The target was a rhodanese-like domain-containing protein from Bacteroidota.

Target sequence: MDHCEIPRWQMIKSTLNNLSFDDFVKGCQSDSESVCLDVRTKEEYDGWHLPSAINLNYLSNTLADDLEKLSKNKTHYVYCRTSRRSLRICQLLKNMGFKKVFHLEDGVKDHIGG

Starting nanobody, numbered sequentially along the chain: QVQLVESGGGLVQAGGSLRLSCVVSGSTSGVLEMGWYRQAPGKQRELVAAITRSGIPAYVDSVKGRFTISKDNAKKTVYLQMNSLKPEDTADYFCNLVRLRRGLERVWGQGTQVTVSS

Computed backbone of the complex, before any changes:
């Protein structure tokens, strides 16, 4: 029962490049060659999303195919509402060999304007 | 192939207005988003505003309330209405298109210069 007291998601998070909201947004907006991924549902994205973010829904049947279309040499910034979906996407991208992946710590839940 | 052609830049007094246009030629299959970026001398190209395929706009904080992005699907044109212009808005403005087909593709126009005099 070695993992009972430490949630799996906290272990995953410790291996990632986690950014605060302000640093995450600055990175996305100041680097036109980067990719900002909103892995929430289409409905969440259509209601509000970070400028320049593209939607690759975590629950989509085509998610794996869409991730394979991304360039591994570009910087990727990944977020969702609370961070649970984005943590798993960041880990997957790392395992696929992506060079620079940043995760939005705590998601966008406290920043949704719409 | 897809190409983007910007127009509408120029010299304008502070407080004035300009409307930029970006005409899309070629296939728009797989387009996720279009937007406007700008680059001041000595600075990196940075986002200004974006609009999704379905027409949902998003803006960076520095232009909210002053700039409006919109599109006309019949004319395959994306617009940036810039009101209450400030000298710090002086930059080359670039239209951008992002699409996902066989890969993620980002396409840029040639740019149009906006100069705001004080």

All structures and changes in binding described here were computed, not measured.

The first variant combined L32I in the binder's CDR1 with G103L in CDR3. L32 had rested against target I54, while G103 had only grazed target K69. Predicted affinity was much lower, and the starting design remained the incumbent, the best design so far. The variant could not be placed reliably on the target, so its contacts offered no explanation. Either a differently branched side chain at 32 or new bulk at 103 might have disturbed the fit.

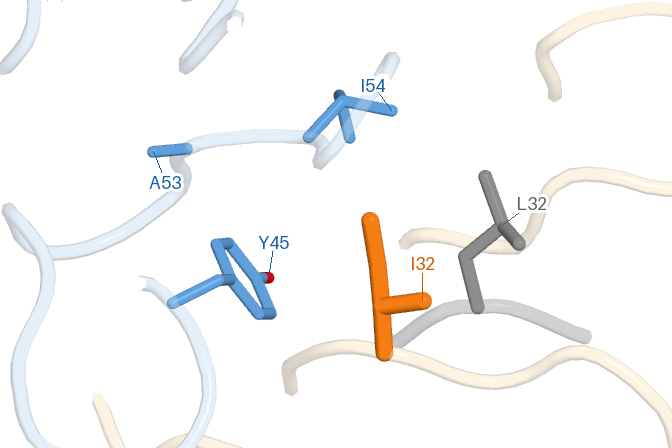
L32I near target Y45, A53 and I54, with the old side chain in gray, the new one in orange and target residues in blue. Here and below, any dashes link polar atoms that lie close in one sampled model; only those that persist from model to model count as bonds in the text.

Next came T52N in CDR2 and R102Y in CDR3. T52 had packed against target Y45, and R102 had brushed target K69. Predicted affinity rose, and both edits were carried forward. The new residues kept much the same contacts, which left the gain unexplained. An asparagine amide offers more hydrogen-bonding options than a threonine hydroxyl, but either edit could have been responsible.

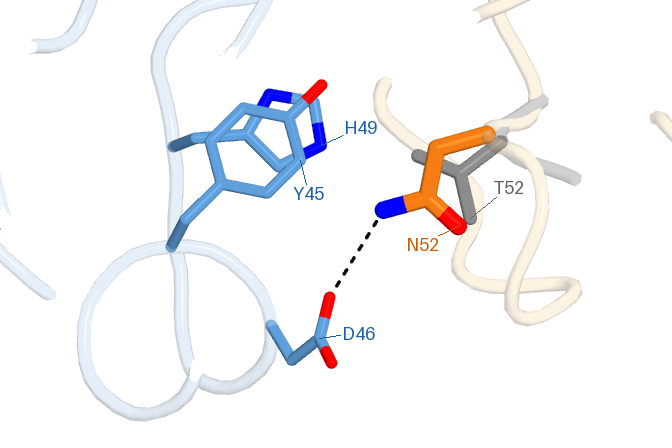
T52N beside target Y45, D46 and H49.

On this new incumbent, S54G was paired with Y102F. Binder S54, in CDR2, had been in faint contact with target K42 and D46, as had Y102 with target K69. The variant had far lower predicted affinity and was dropped. G54 made no lasting contact, F102 still skimmed K69, and binder V98 settled against target I54. Each edit removed a hydroxyl, and glycine may also have loosened CDR2.

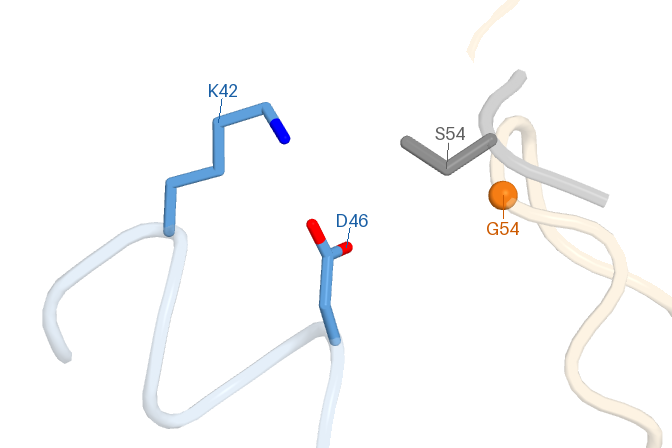
S54G with target K42 and D46.

Two CDR3 edits followed, G103A and R106K. G103 had lain at the edge of target K69, and R106 had hydrogen-bonded to the backbone of target S32 and S34. With higher predicted affinity, this variant became the incumbent. K106 kept those hydrogen bonds, as suits another long, positive donor, and A103 stayed peripheral. Alanine may have steadied the loop, though the unchanged contacts singled out neither edit.

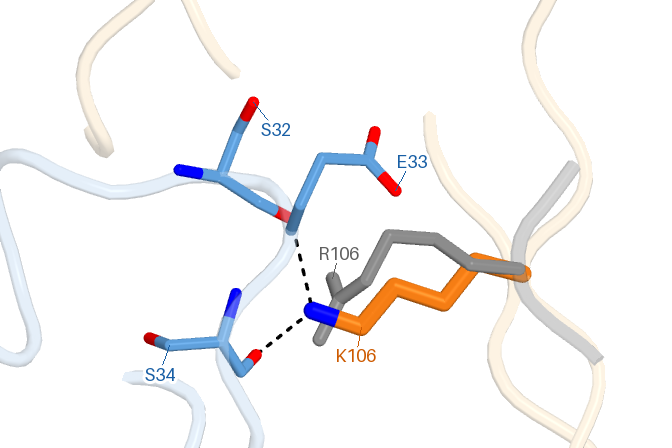
R106K alongside target S32, E33 and S34.

E33F in CDR1 was then tried with I56V in CDR2. Binder E33 had leaned on target S52 and hydrogen-bonded to its backbone, while I56 had lain against target D46. Predicted affinity was higher, and both edits were kept. F33 gave up the hydrogen bond but packed against target I54 as well as S52, and V56 still met D46. A nonpolar residue plausibly suited the neighborhood of I54 better than a charged one, although the valine may also have contributed.

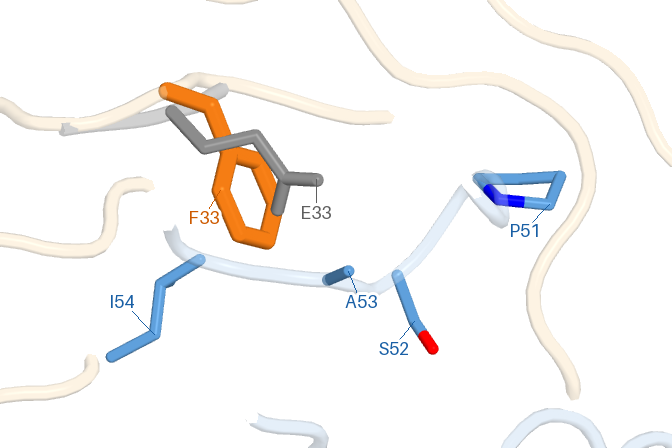
E33F facing target P51, S52, A53 and I54.

Another variant joined S54A to the reversion A103G. In the incumbent, binder S54 now hydrogen-bonded to target K42 and D46, whereas A103 hardly reached target K69. Predicted affinity fell sharply, so the incumbent stood. A54 only brushed D46, G103 remained marginal, and framework R45 lost its contact with target S32. Alanine has no hydroxyl to bond with that charged pair, a likely cost, and the restored glycine may have added to it.

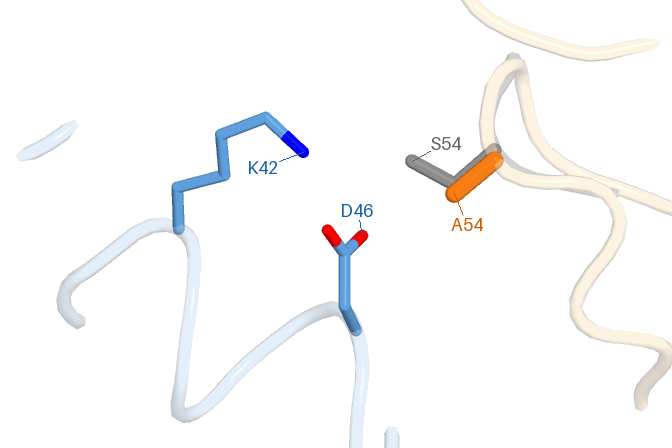
S54A next to target K42 and D46.

S54D was tested together with L104V. S54 had bonded to target K42 and D46. L104, in CDR3, had nestled among target V35, I54 and L70, with a backbone hydrogen bond to target K69. The result was a much lower predicted affinity, and neither edit was kept. D54 formed a salt bridge with K42 but put its negative charge close to D46. V104 retained the backbone bond and the I54 contact without reaching V35 or L70. Binder V98 gained packing on target I54 as F33 lost it, and binder N52 let go of target Y45 and D46. Charge repulsion and thinner hydrophobic packing were both plausible causes.

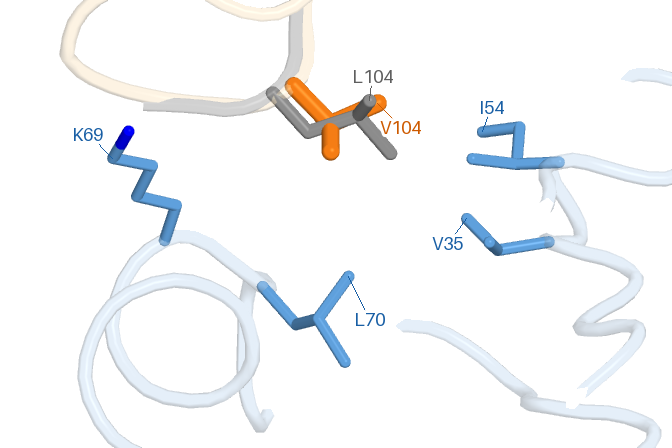
L104V among target V35, I54, K69 and L70.

The single edit S54Y replaced the same serine, the partner of target K42 and D46. Predicted affinity was lower, and serine stayed. Y54 lay against K42 without either hydrogen bond. Nearby, binder N52 lost its hold on target Y45 and D46, and binder V56 came away from D46. Tyrosine has a hydroxyl too, but its large ring probably put that group out of position and displaced the surrounding loop.

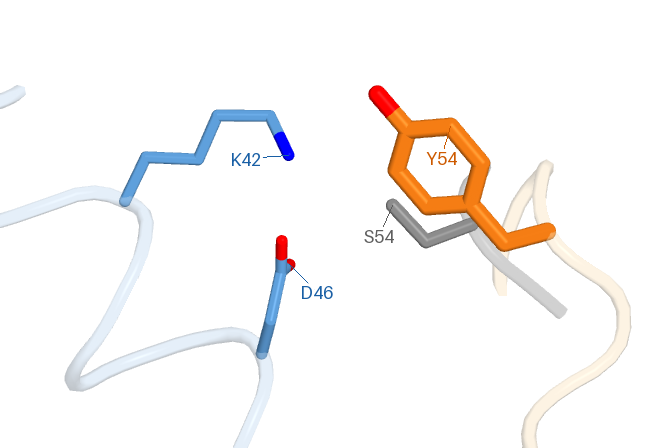
S54Y beside target K42 and D46.

S54G was then combined with Y102A, replacing the serine that bonded to target K42 and D46 and a tyrosine that just skirted target K69. This lowered predicted affinity, leaving the incumbent in place. G54 had no stable partner, binder N52 and V56 both lost contact with D46, and A102 stayed on the fringe of K69. The pattern suggested that S54 helped seat its CDR2 neighbors, though an effect of Y102A could not be excluded.

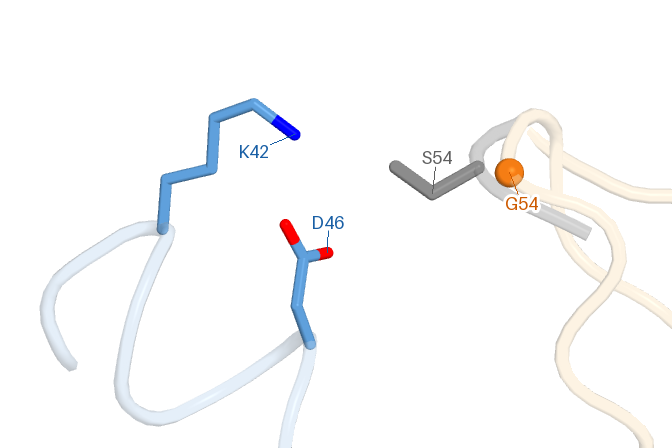
S54G shown against target K42 and D46.

The next variant carried A58N and L104T. A58, in CDR2, had sat against target P51, and L104 had covered the hydrophobic patch of target V35, I54 and L70. Predicted affinity dropped steeply, and the variant was set aside. No trustworthy binding geometry emerged. A short, polar threonine was probably a poor match for that patch, but a larger residue beside P51 might also have interfered.

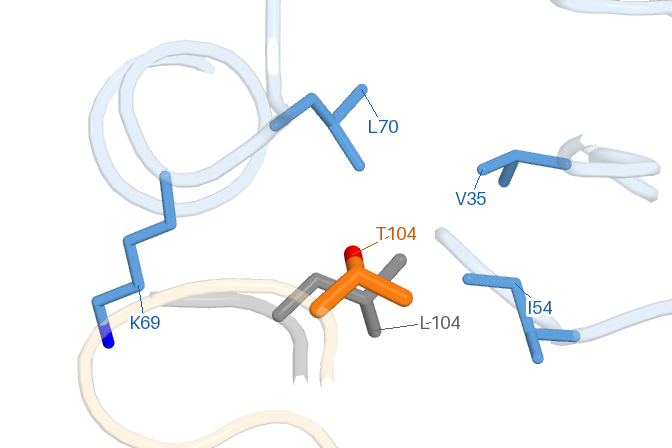
L104T with target V35, I54, K69 and L70.

A103E, made alone, changed a binder residue that had only glancing contact with target K69. Predicted affinity was about the same, and alanine was retained. E103 likewise did no more than graze the lysine. Placing an opposite charge nearby produced no salt bridge, perhaps because the side chain stayed mostly in solvent.

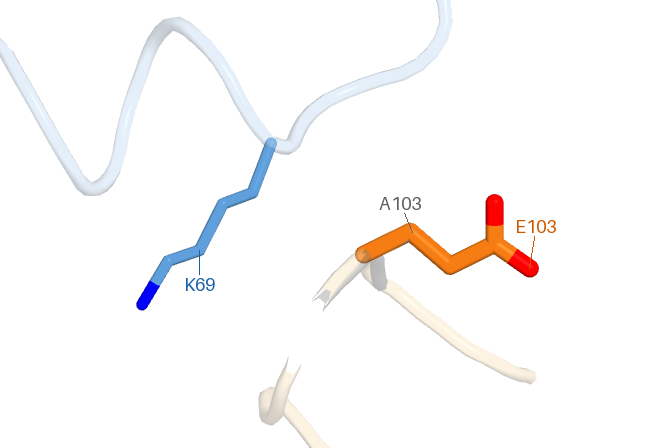
A103E near target K69.

Y102D and L104D put two aspartates into CDR3. Y102 had scarcely met target K69, while L104 had bonded to its backbone and packed against target V35, I54 and L70. Predicted affinity was far lower, and the incumbent held. The modelled complex was too uncertain to assign contacts. Burying a carboxylate among hydrophobic side chains is costly, which made L104D the likelier culprit, although it was not tested alone.

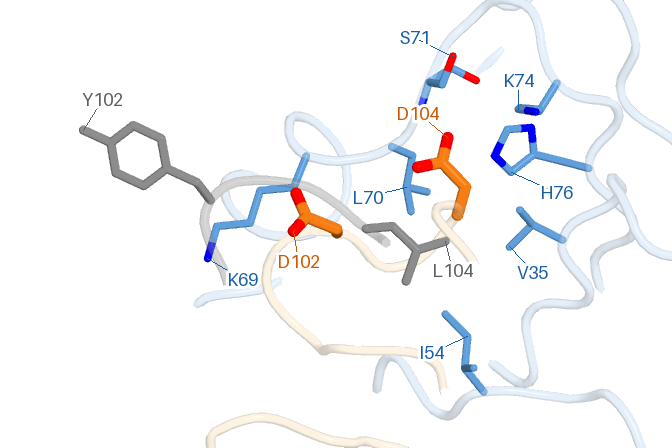
L104D and Y102D, overlaid on the earlier design's pose, with target V35, I54, K69, L70, S71, K74 and H76.

V98H and Y102L altered two CDR3 residues that had lightly touched target I54 and K69, respectively. The pair gave lower predicted affinity and was discarded. H98 packed against I54, and L102 remained at the margin of K69, so closer contact had not brought a gain. A polar ring may have suited I54 poorly, or the tyrosine may have mattered in a way the contacts did not show.

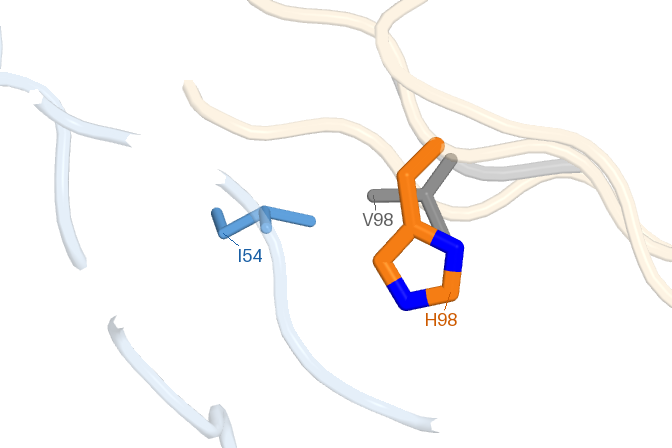
V98H beside target I54.

F33I revisited CDR1, where the phenylalanine had rested on target S52 and I54. Predicted affinity went up, making this variant the incumbent. I33 made only light contacts, spread over target Y45, H49, P51, S52, A53 and I54, while binder V98 now packed against I54. The smaller nonpolar side chain may have let its neighbors settle closer, so that the benefit appeared away from the edited residue.

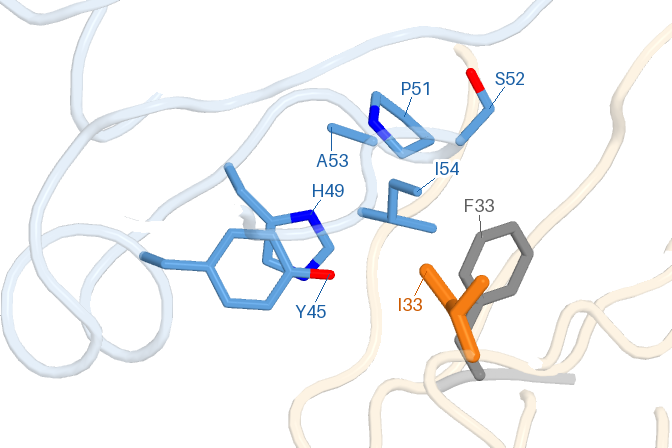
F33I amid target Y45, H49, P51, S52, A53 and I54.

A58T was next paired with L104V. A58 had contacted target P51, and L104 had spanned target V35, I54 and L70. Predicted affinity hardly moved, and the incumbent was kept. T58 reached target H49 as well as P51. V104 kept its backbone bond to target K69 and packed on K69 and L70, giving up V35 and I54. Binder I33 also closed on target S52 and I54, and binder A50 on S52. These gains may have offset the shorter reach of valine, which was evidently tolerable in this setting.

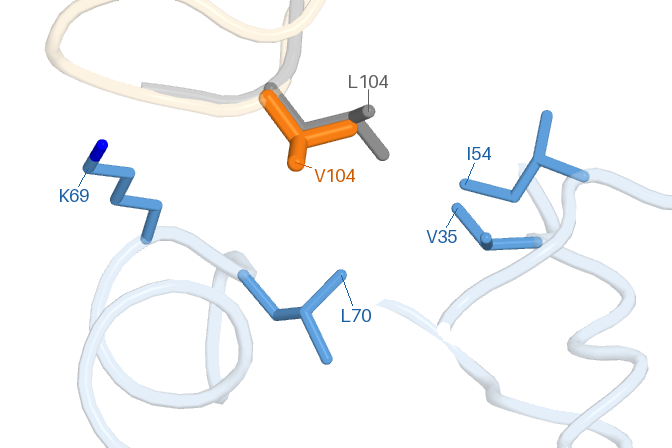
L104V set against target V35, I54, K69 and L70.

N52K changed a CDR2 asparagine that had packed against target Y45 and hydrogen-bonded to target D46 and H49. Predicted affinity declined, so asparagine remained. K52 kept contact with Y45, packed against and bonded to H49, and formed a salt bridge with D46. However, binder S54 and V56 lost their interactions with D46, and binder V98 left target I54. The long lysine seemed to gain its salt bridge at the expense of the surrounding fit.

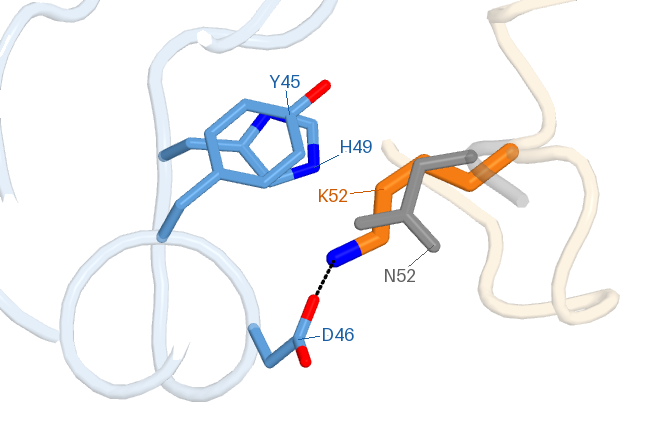
N52K with target Y45, D46 and H49.

R101I replaced a CDR3 arginine whose backbone had hydrogen-bonded to target K69. Predicted affinity was essentially unchanged, and the edit was not adopted. I101 made the same bond, which probably explained the tolerance, since a main-chain interaction can survive a very different side chain.

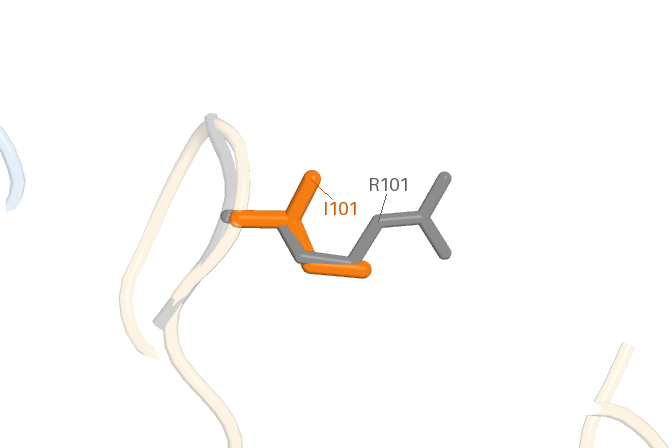
R101I, with no target residue close enough to be drawn.

The best design overall was the incumbent established by F33I. It differed from the start by E33I, T52N, I56V, R102Y, G103A and R106K, and had a confidently modelled interface and much higher predicted affinity.

Final sequence: QVQLVESGGGLVQAGGSLRLSCVVSGSTSGVLIMGWYRQAPGKQRELVAAINRSGVPAYVDSVKGRFTISKDNAKKTVYLQMNSLKPEDTADYFCNLVRLRYALEKVWGQGTQVTVSS

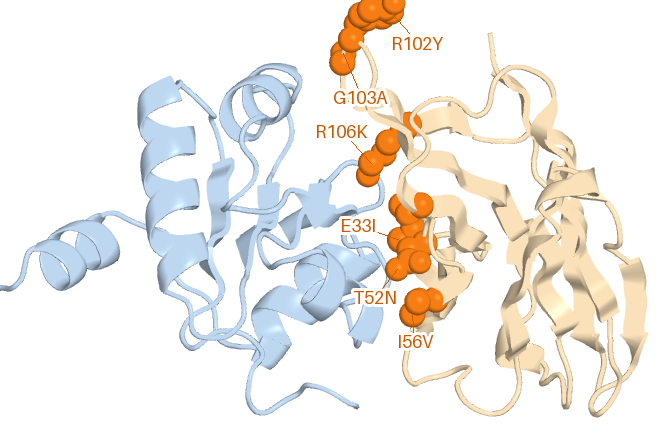
The whole final complex, with the target in pale blue, the binder in pale orange and side chains that differ from the start as orange spheres.

Against this target, the predictions favored a compact, neutral set of hydrogen-bonding residues in CDR2. Binder N52 engaged target Y45, D46 and H49, S54 bonded to D46, V56 packed against it, and A58 met target P51. Every variant that replaced S54 had lower predicted affinity, although only S54Y isolated that position.

At the target's hydrophobic patch of V35, I54 and L70, they favored aliphatic side chains: leucine at binder 104, supported by L32 and V98 on I54, with isoleucine preferred to phenylalanine at binder 33. Further along CDR3, L100 packed against target D66 and K69, the backbones of 101 and 104 bonded to K69, and a long positive donor at 106 reached the backbone of target S32 and S34. The side chains at binder 101 and 103 allowed some variation. The framework contributed too, with Y37, R45 and W108 on target S32, L47 on target Q29, P51 and S52, and V60 on Q29, but these positions were never edited.

The predictions argued against removing the hydroxyl or adding bulk or negative charge at binder 54, against lysine at 52 and, on the evidence of paired edits, against polar or charged residues at 104. They favored side chains that preserved their neighbors' contacts over those that added a salt bridge while disrupting them.